# Side-chain replacements in a minibinder against a DUF86 protein

A methionine projects from a helix at the heart of the binding site on the target, a DUF86 domain-containing protein from Sphingobacteriaceae. Nonpolar side chains lie beside it, and polar and charged ones border the patch. The starting design, an 85-residue minibinder, lays two helices across this surface.

Target sequence: MRNDTLNDKTRLLHILEAISEIESYIITVDHSTFLDSSLVRNATLMQIQVIGEAVSHLSESLKSQSPEAEWRQIRSTRNIIAHQYFGIDFEIVWDIASVKLPIFKNQVQHILATSFNEPF

Starting binder sequence: QPSPEFRILLRAMRRLQPPLVLYEEEDEAGDDEAESAASLEAMFDLLFAMLDDARDNITPEEYAFVLDWIRARRARFRARRAARQ

All structures and binding outcomes described here are computed, not measured. Each variant is compared with the parent sequence, meaning the best design up to that point.

## Helix 2 and the end of helix 1

Relative to the parent sequence, p.Ala42Pro gives weaker predicted binding. Binder Ala42, in helix 2, rests against target Ile81, and proline keeps that contact. However, binder Leu46 loses its own contact with Ile81, while binder Leu20 gains one with target His14. Proline lacks a backbone amide hydrogen and may distort the helix. Ala42 stays.

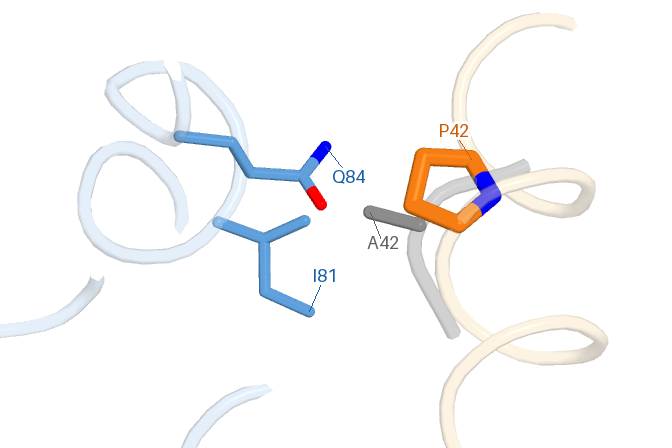
The p.Ala42Pro replacement beside target Ile81 and Gln84, with the old side chain in gray, the new one in orange and target residues in blue. Throughout, dashed lines are the polar contacts of just the one model drawn; only those that persist from model to model count as bonds in the text.

With p.Ala54Phe in place, the binder is expected to bind far worse. Binder Ala54, in helix 2, only grazes target Leu39, and the phenylalanine variant cannot be placed reliably on the target. There may be too little room for an aromatic ring, and alanine is retained.

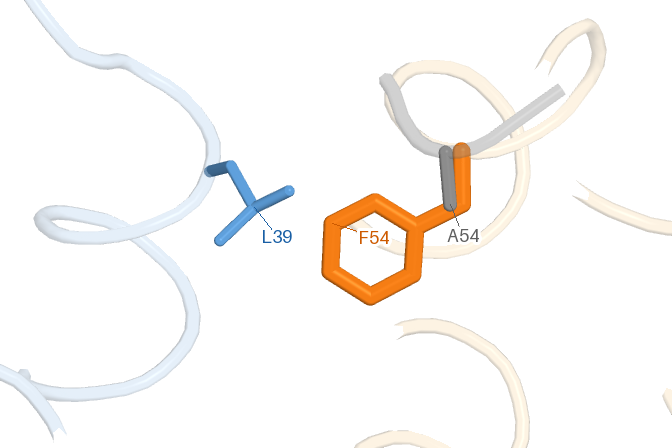
The p.Ala54Phe replacement beside target Leu39.

The p.Tyr23Leu replacement is roughly neutral for predicted affinity. Binder Tyr23, late in helix 1, lies against target Arg11, whereas leucine finds no lasting partner. Nearby, binder Leu20 picks up target His14. The tyrosine contact appears dispensable or readily offset, and the parent sequence is unchanged.

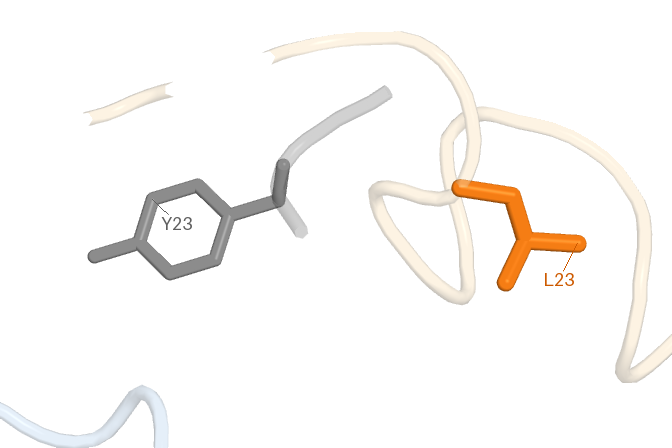
The p.Tyr23Leu replacement, with the old binder laid onto the new pose and no target residue close enough to draw.

The p.Met50Val variant is predicted to bind better and is kept. In helix 2, binder Met50 touches target Leu39, Asn42 and Ala43, and valine retains Asn42 and Ala43. A compact side chain may let the helices settle differently, since binder Pro18 now meets target His14 and binder Leu22 meets target His57. Binder Arg15 trades hydrogen bonds to target Gln47 and the Glu17 backbone for packing against Gln47, and binder Leu46 leaves target Asn42.

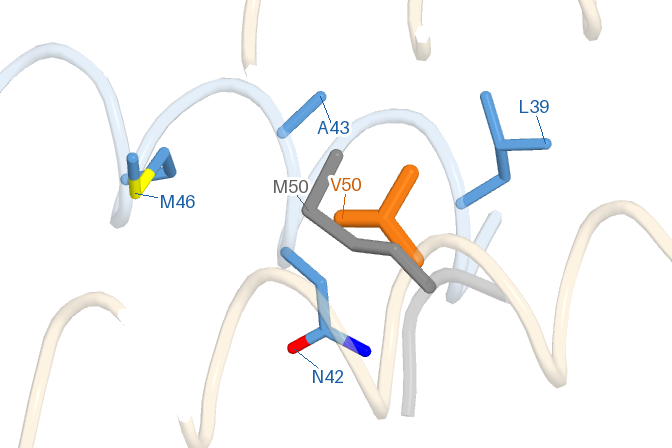
The p.Met50Val replacement among target Leu39, Asn42, Ala43 and Met46.

## Around target Leu39

The p.Ile8Trp variant shows far poorer predicted binding. Binder Ile8, in helix 1, fits against target Tyr25 and Leu39, but with tryptophan no dependable bound arrangement emerges. The indole ring is probably too large for a space that suits a branched aliphatic group, and Ile8 remains.

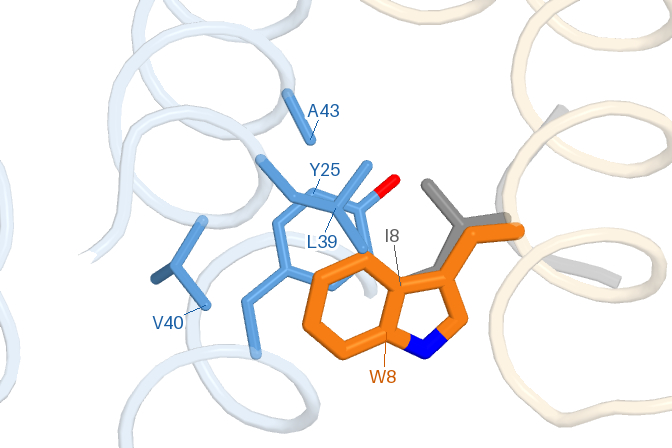
The p.Ile8Trp replacement among target Tyr25, Leu39, Val40 and Ala43.

Compared with the parent sequence, p.Asp53Glu is far weaker in computed binding. Binder Asp53, in helix 2, sits against target Ser38 and Leu39 and hydrogen-bonds to Ser38, Asn42 and the Leu39 backbone. With glutamate, the binder's position becomes uncertain. Because the charge is conserved, the likely cause is the extra methylene, which would move the carboxylate away from its partners. Asp53 stays.

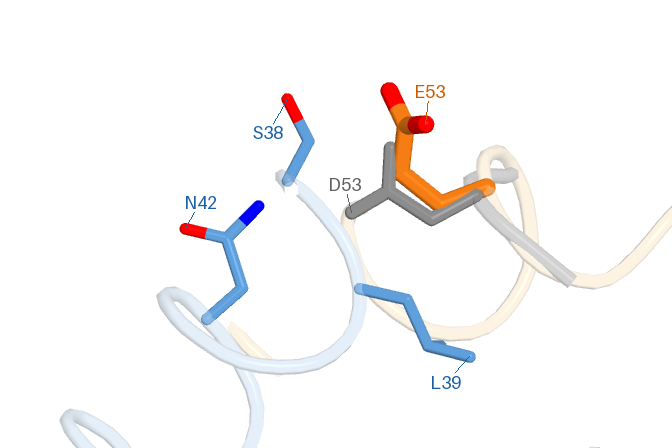
The p.Asp53Glu replacement beside target Ser38, Leu39 and Asn42.

## Target Met46 and its surroundings

With p.Leu16Met, the binder is predicted to bind far worse. Both leucine and methionine at this helix 1 position touch target Met46, and no other contact changes, so the contacts do not explain the loss. Leucine is retained.

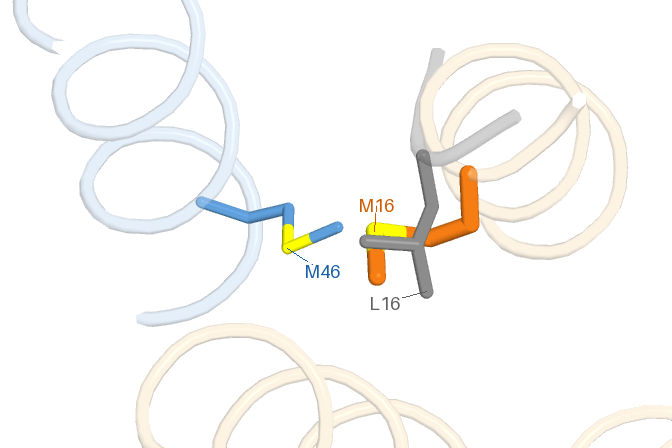
The p.Leu16Met replacement beside target Met46.

Together, p.Ala12Gly and p.Ser36Glu greatly reduce predicted affinity. Binder Ala12, in helix 1, brushes target Met46 and Gln47, while binder Ser36, in helix 2, hydrogen-bonds to target Glu53. The variant yields no trustworthy complex. Glycine may loosen the helix and glutamate may repel Glu53, but their effects cannot be separated. Neither is carried forward.

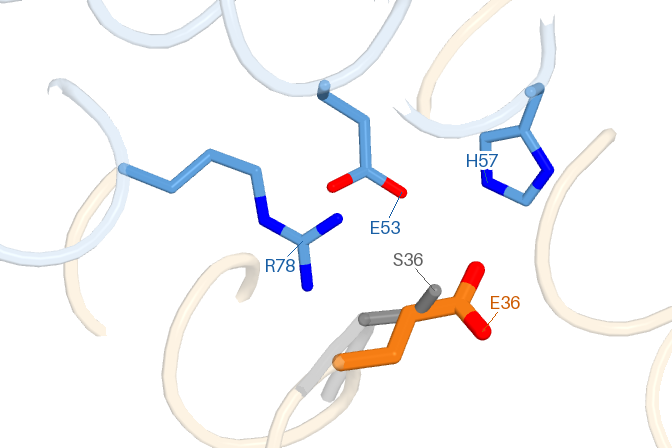
The p.Ser36Glu replacement near target Glu53, His57 and Arg78, with the variant laid onto the earlier design's pose.

The variant combining p.Ala12Leu and p.Ala49Leu has better predicted binding and becomes the parent sequence. Both alanines scarcely reach the target. Binder Leu12 now presses against target Ala43, Met46 and Gln47, and binder Leu49, in helix 2, against target Asn42. The larger side chains plausibly fill vacant space, although this comparison credits neither alone. Among other shifts, binder Leu47 reaches target Met46, binder Arg15 regains its hydrogen bond to target Gln47, and binder Pro18 leaves target His14.

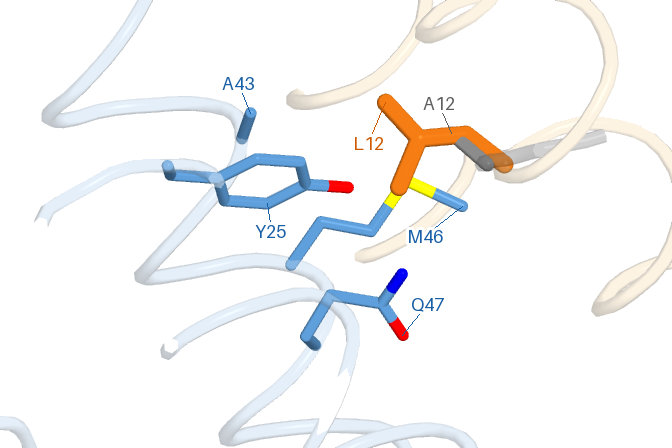
The p.Ala12Leu replacement among target Tyr25, Ala43, Met46 and Gln47.

The p.Leu46Tyr variant shows much poorer modelled binding. Binder Leu46, in helix 2, nestles among target Leu45, Met46 and Ile81, whereas tyrosine leaves the binding mode unresolved. This nonpolar hollow may accommodate neither the ring nor its hydroxyl. Leu46 stays.

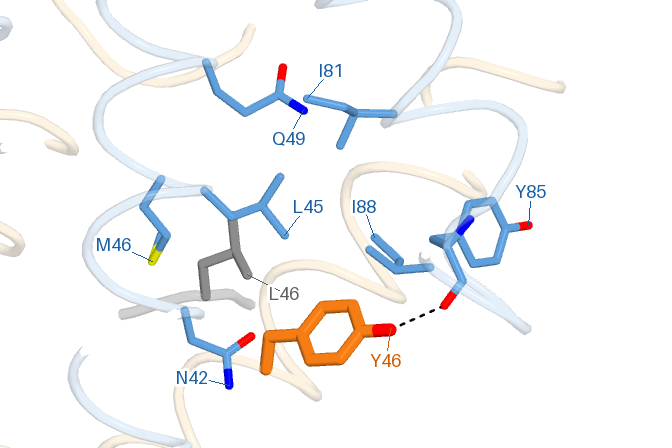
The p.Leu46Tyr replacement among target Asn42, Leu45, Met46, Gln49, Ile81, Tyr85 and Ile88.

## The polar border and the adjoining core

Against the parent sequence, p.Pro19Thr gives stronger predicted binding and is carried forward. Binder Pro19, in helix 1, has no consistent partner, but threonine lies against target Glu53. Removing the second of two consecutive prolines may also relax the backbone. Binder Arg15, Pro18 and Glu26 gain packing with target Glu21, His14 and His57, respectively. The gain comes despite a lost salt bridge from binder Arg11 to target Glu21 and a lost hydrogen bond from binder Ser39 to target Glu53.

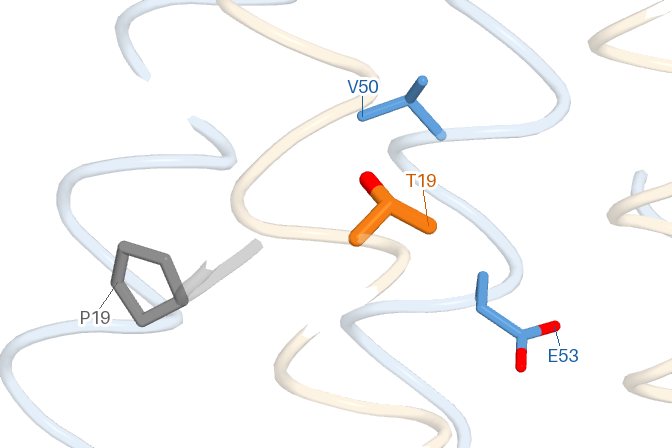
The p.Pro19Thr replacement near target Val50 and Glu53, with the old binder laid onto the new pose.

With p.Leu22Ile in place, the binder is expected to bind about as well as before. Binder Leu22, in helix 1, touches target Arg11, Ala54 and His57, and isoleucine gives up Ala54. Binder Glu28 gains a hydrogen bond to target His57, while binder Asp32 loses its salt bridge to target Arg78. These changes may balance, and Leu22 remains.

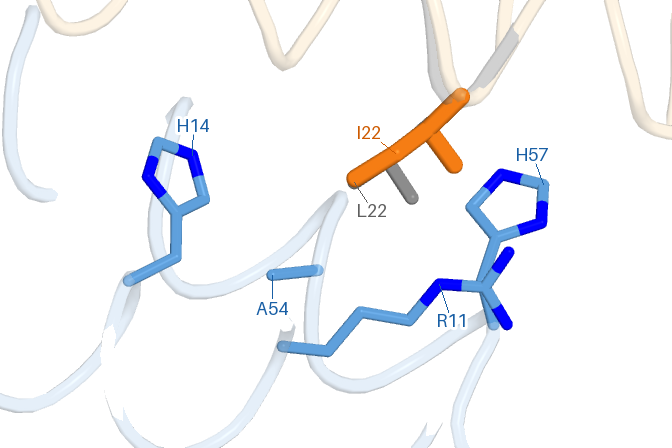
The p.Leu22Ile replacement among target Arg11, His14, Ala54 and His57.

The paired replacements p.Leu16Asp and p.Glu35Gln sharply reduce computed affinity. In the parent sequence, binder Leu16 covers target Met46, and binder Glu35, in helix 2, forms a salt bridge with target Arg78. The variant has no well-defined placement. Aspartate would put a charge against a nonpolar surface and glutamine would remove an ion pair, so either could contribute. Both are discarded.

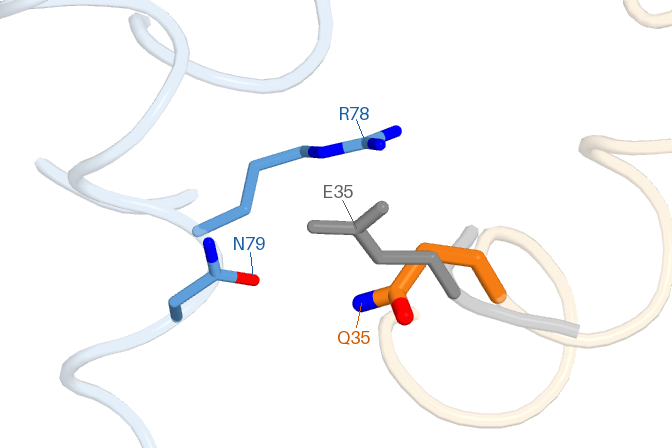
The p.Glu35Gln replacement beside target Arg78 and Asn79.

The p.Ser36Thr variant brings no clear gain or loss in predicted binding. Binder Ser36 hydrogen-bonds to target Glu53 and Arg78, and threonine keeps only the bond to Arg78. Binder Ser39 takes up Glu53, perhaps compensating. Binder Ala42 also gains target Ala82 and Tyr85, while binder Leu22 and Leu46 lose target His57 and Ile81, respectively. Serine is retained.

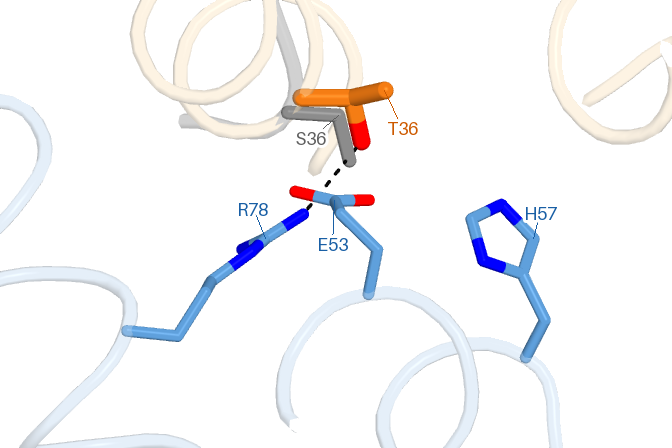
The p.Ser36Thr replacement beside target Glu53, His57 and Arg78.

## Along helix 1 and across to helix 2

The variant carrying p.Glu5Ile and p.Arg11Ile shows poorer predicted binding. Binder Glu5 leans on target Leu39, which isoleucine hardly reaches, while binder position 11 touches target Glu21 with either side chain. Binder Arg15 loses packing with target Ala18 and Glu21, and binder Asp32 loses its salt bridge to target Arg78. Long polar side chains may suit this edge better, but neither replacement is tested alone. Both are dropped.

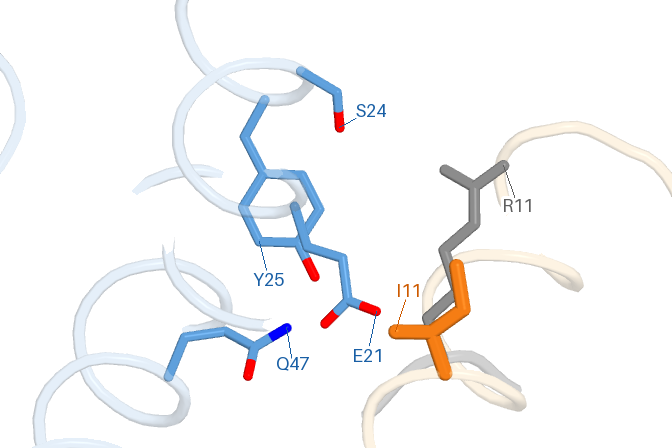
The p.Arg11Ile replacement near target Glu21, Ser24, Tyr25 and Gln47.

Relative to the parent sequence, p.Leu22Val is about equivalent in predicted binding. Valine keeps leucine's contact with target His57 but loses target Arg11 and Ala54. As with isoleucine, binder Glu28 gains a hydrogen bond to His57 and binder Asp32 parts from target Arg78. The position appears tolerant of different aliphatic shapes, and Leu22 stays.

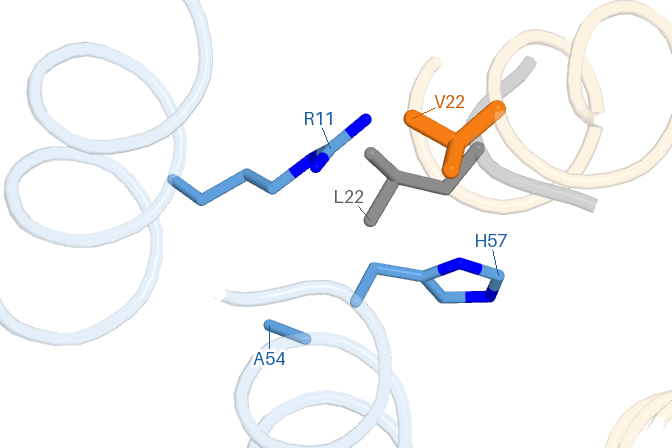
The p.Leu22Val replacement beside target Arg11, Ala54 and His57.

With the reversion p.Leu12Ala, the binder is predicted to bind far worse. Alanine still touches target Met46 but lacks leucine's reach to target Ala43 and Gln47. Binder Arg15 loses its packing and salt bridge with target Glu21, which pairs with binder Arg11 instead, and binder Leu46 loses target Ile81. Because binder Leu49 is still present, this variant isolates Leu12 as important, probably for filling the space beside Met46. Leu12 is kept.

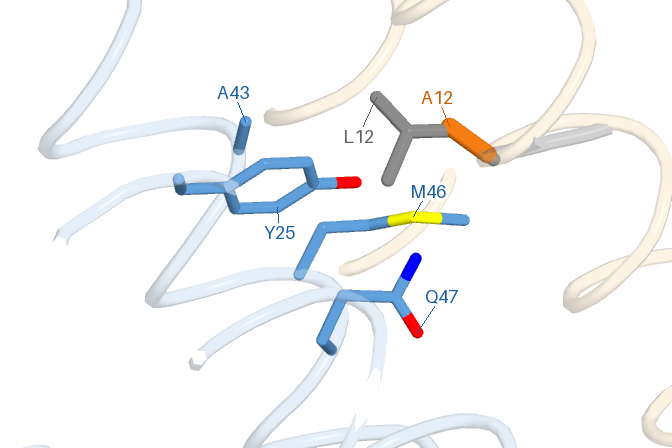
The p.Leu12Ala replacement among target Tyr25, Ala43, Met46 and Gln47.

Combining p.Leu16Lys with p.Leu46Phe greatly lowers predicted affinity. Both binder leucines flank target Met46, and Leu46 also meets target Asn42, Leu45 and Ile81. No credible bound structure results. A buried charge, an oversized ring or both may be responsible, in keeping with the earlier losses at these positions. Neither replacement is adopted.

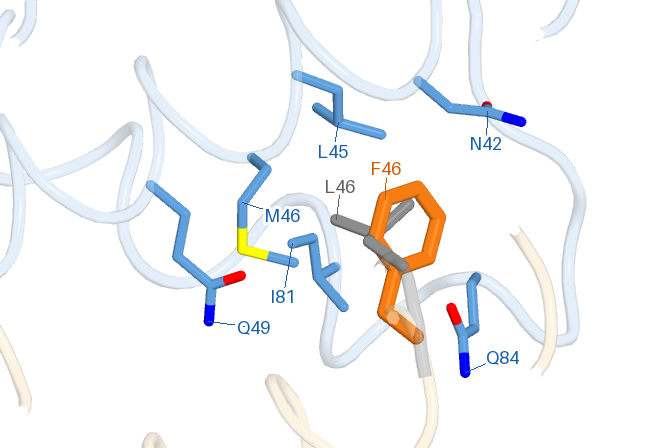
The p.Leu46Phe replacement among target Asn42, Leu45, Met46, Gln49, Ile81 and Gln84.

## The whole interface

The best design overall carries p.Ala12Leu, p.Pro19Thr, p.Ala49Leu and p.Met50Val. It is predicted to bind far better than the starting design, and its interface is modelled with confidence.

Final binder sequence: QPSPEFRILLRLMRRLQPTLVLYEEEDEAGDDEAESAASLEAMFDLLFLVLDDARDNITPEEYAFVLDWIRARRARFRARRAARQ

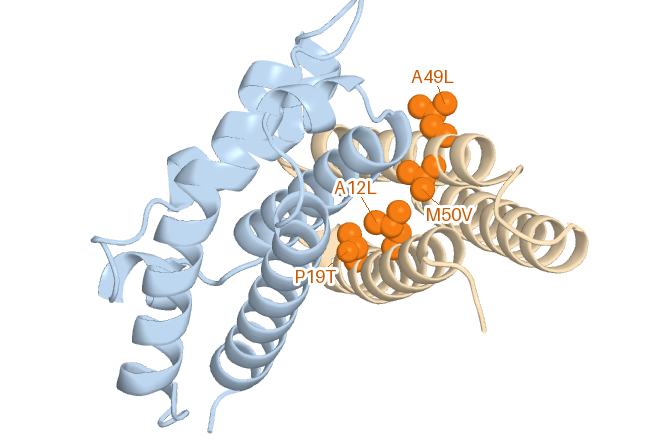
The whole final complex, with the target in pale blue, the binder in pale orange and side chains that differ from the start as orange spheres.

The predictions favor a closely fitted aliphatic core around target Met46, formed by binder Leu12, Leu16 and Leu46 together with the unvaried Met43 and Leu47. Beside it, they favor isoleucine at binder position 8, compact valine at 50 and small alanine at 54. Binder Leu49 adds contact with target Asn42, although its separate contribution is unknown.

At the border, the favored binder has aspartate at position 53 for target Ser38 and the Leu39 backbone, threonine at 19 against target Glu53, and a small hydroxyl side chain at 36. The final model also pairs binder Arg15 with target Glu17 and Glu21, and binder Asp32 and Glu35 with target Arg78. Binder positions 22 and 23 tolerate the aliphatic alternatives tried.

The predictions disfavor aromatic bulk at binder positions 8, 46 and 54, proline at 42, a longer acid at 53, a small residue at 12, and even methionine in place of leucine at 16. On the less direct evidence of paired replacements, they also argue against a charge at 16, glutamate at 36, and isoleucines at 5 and 11 together.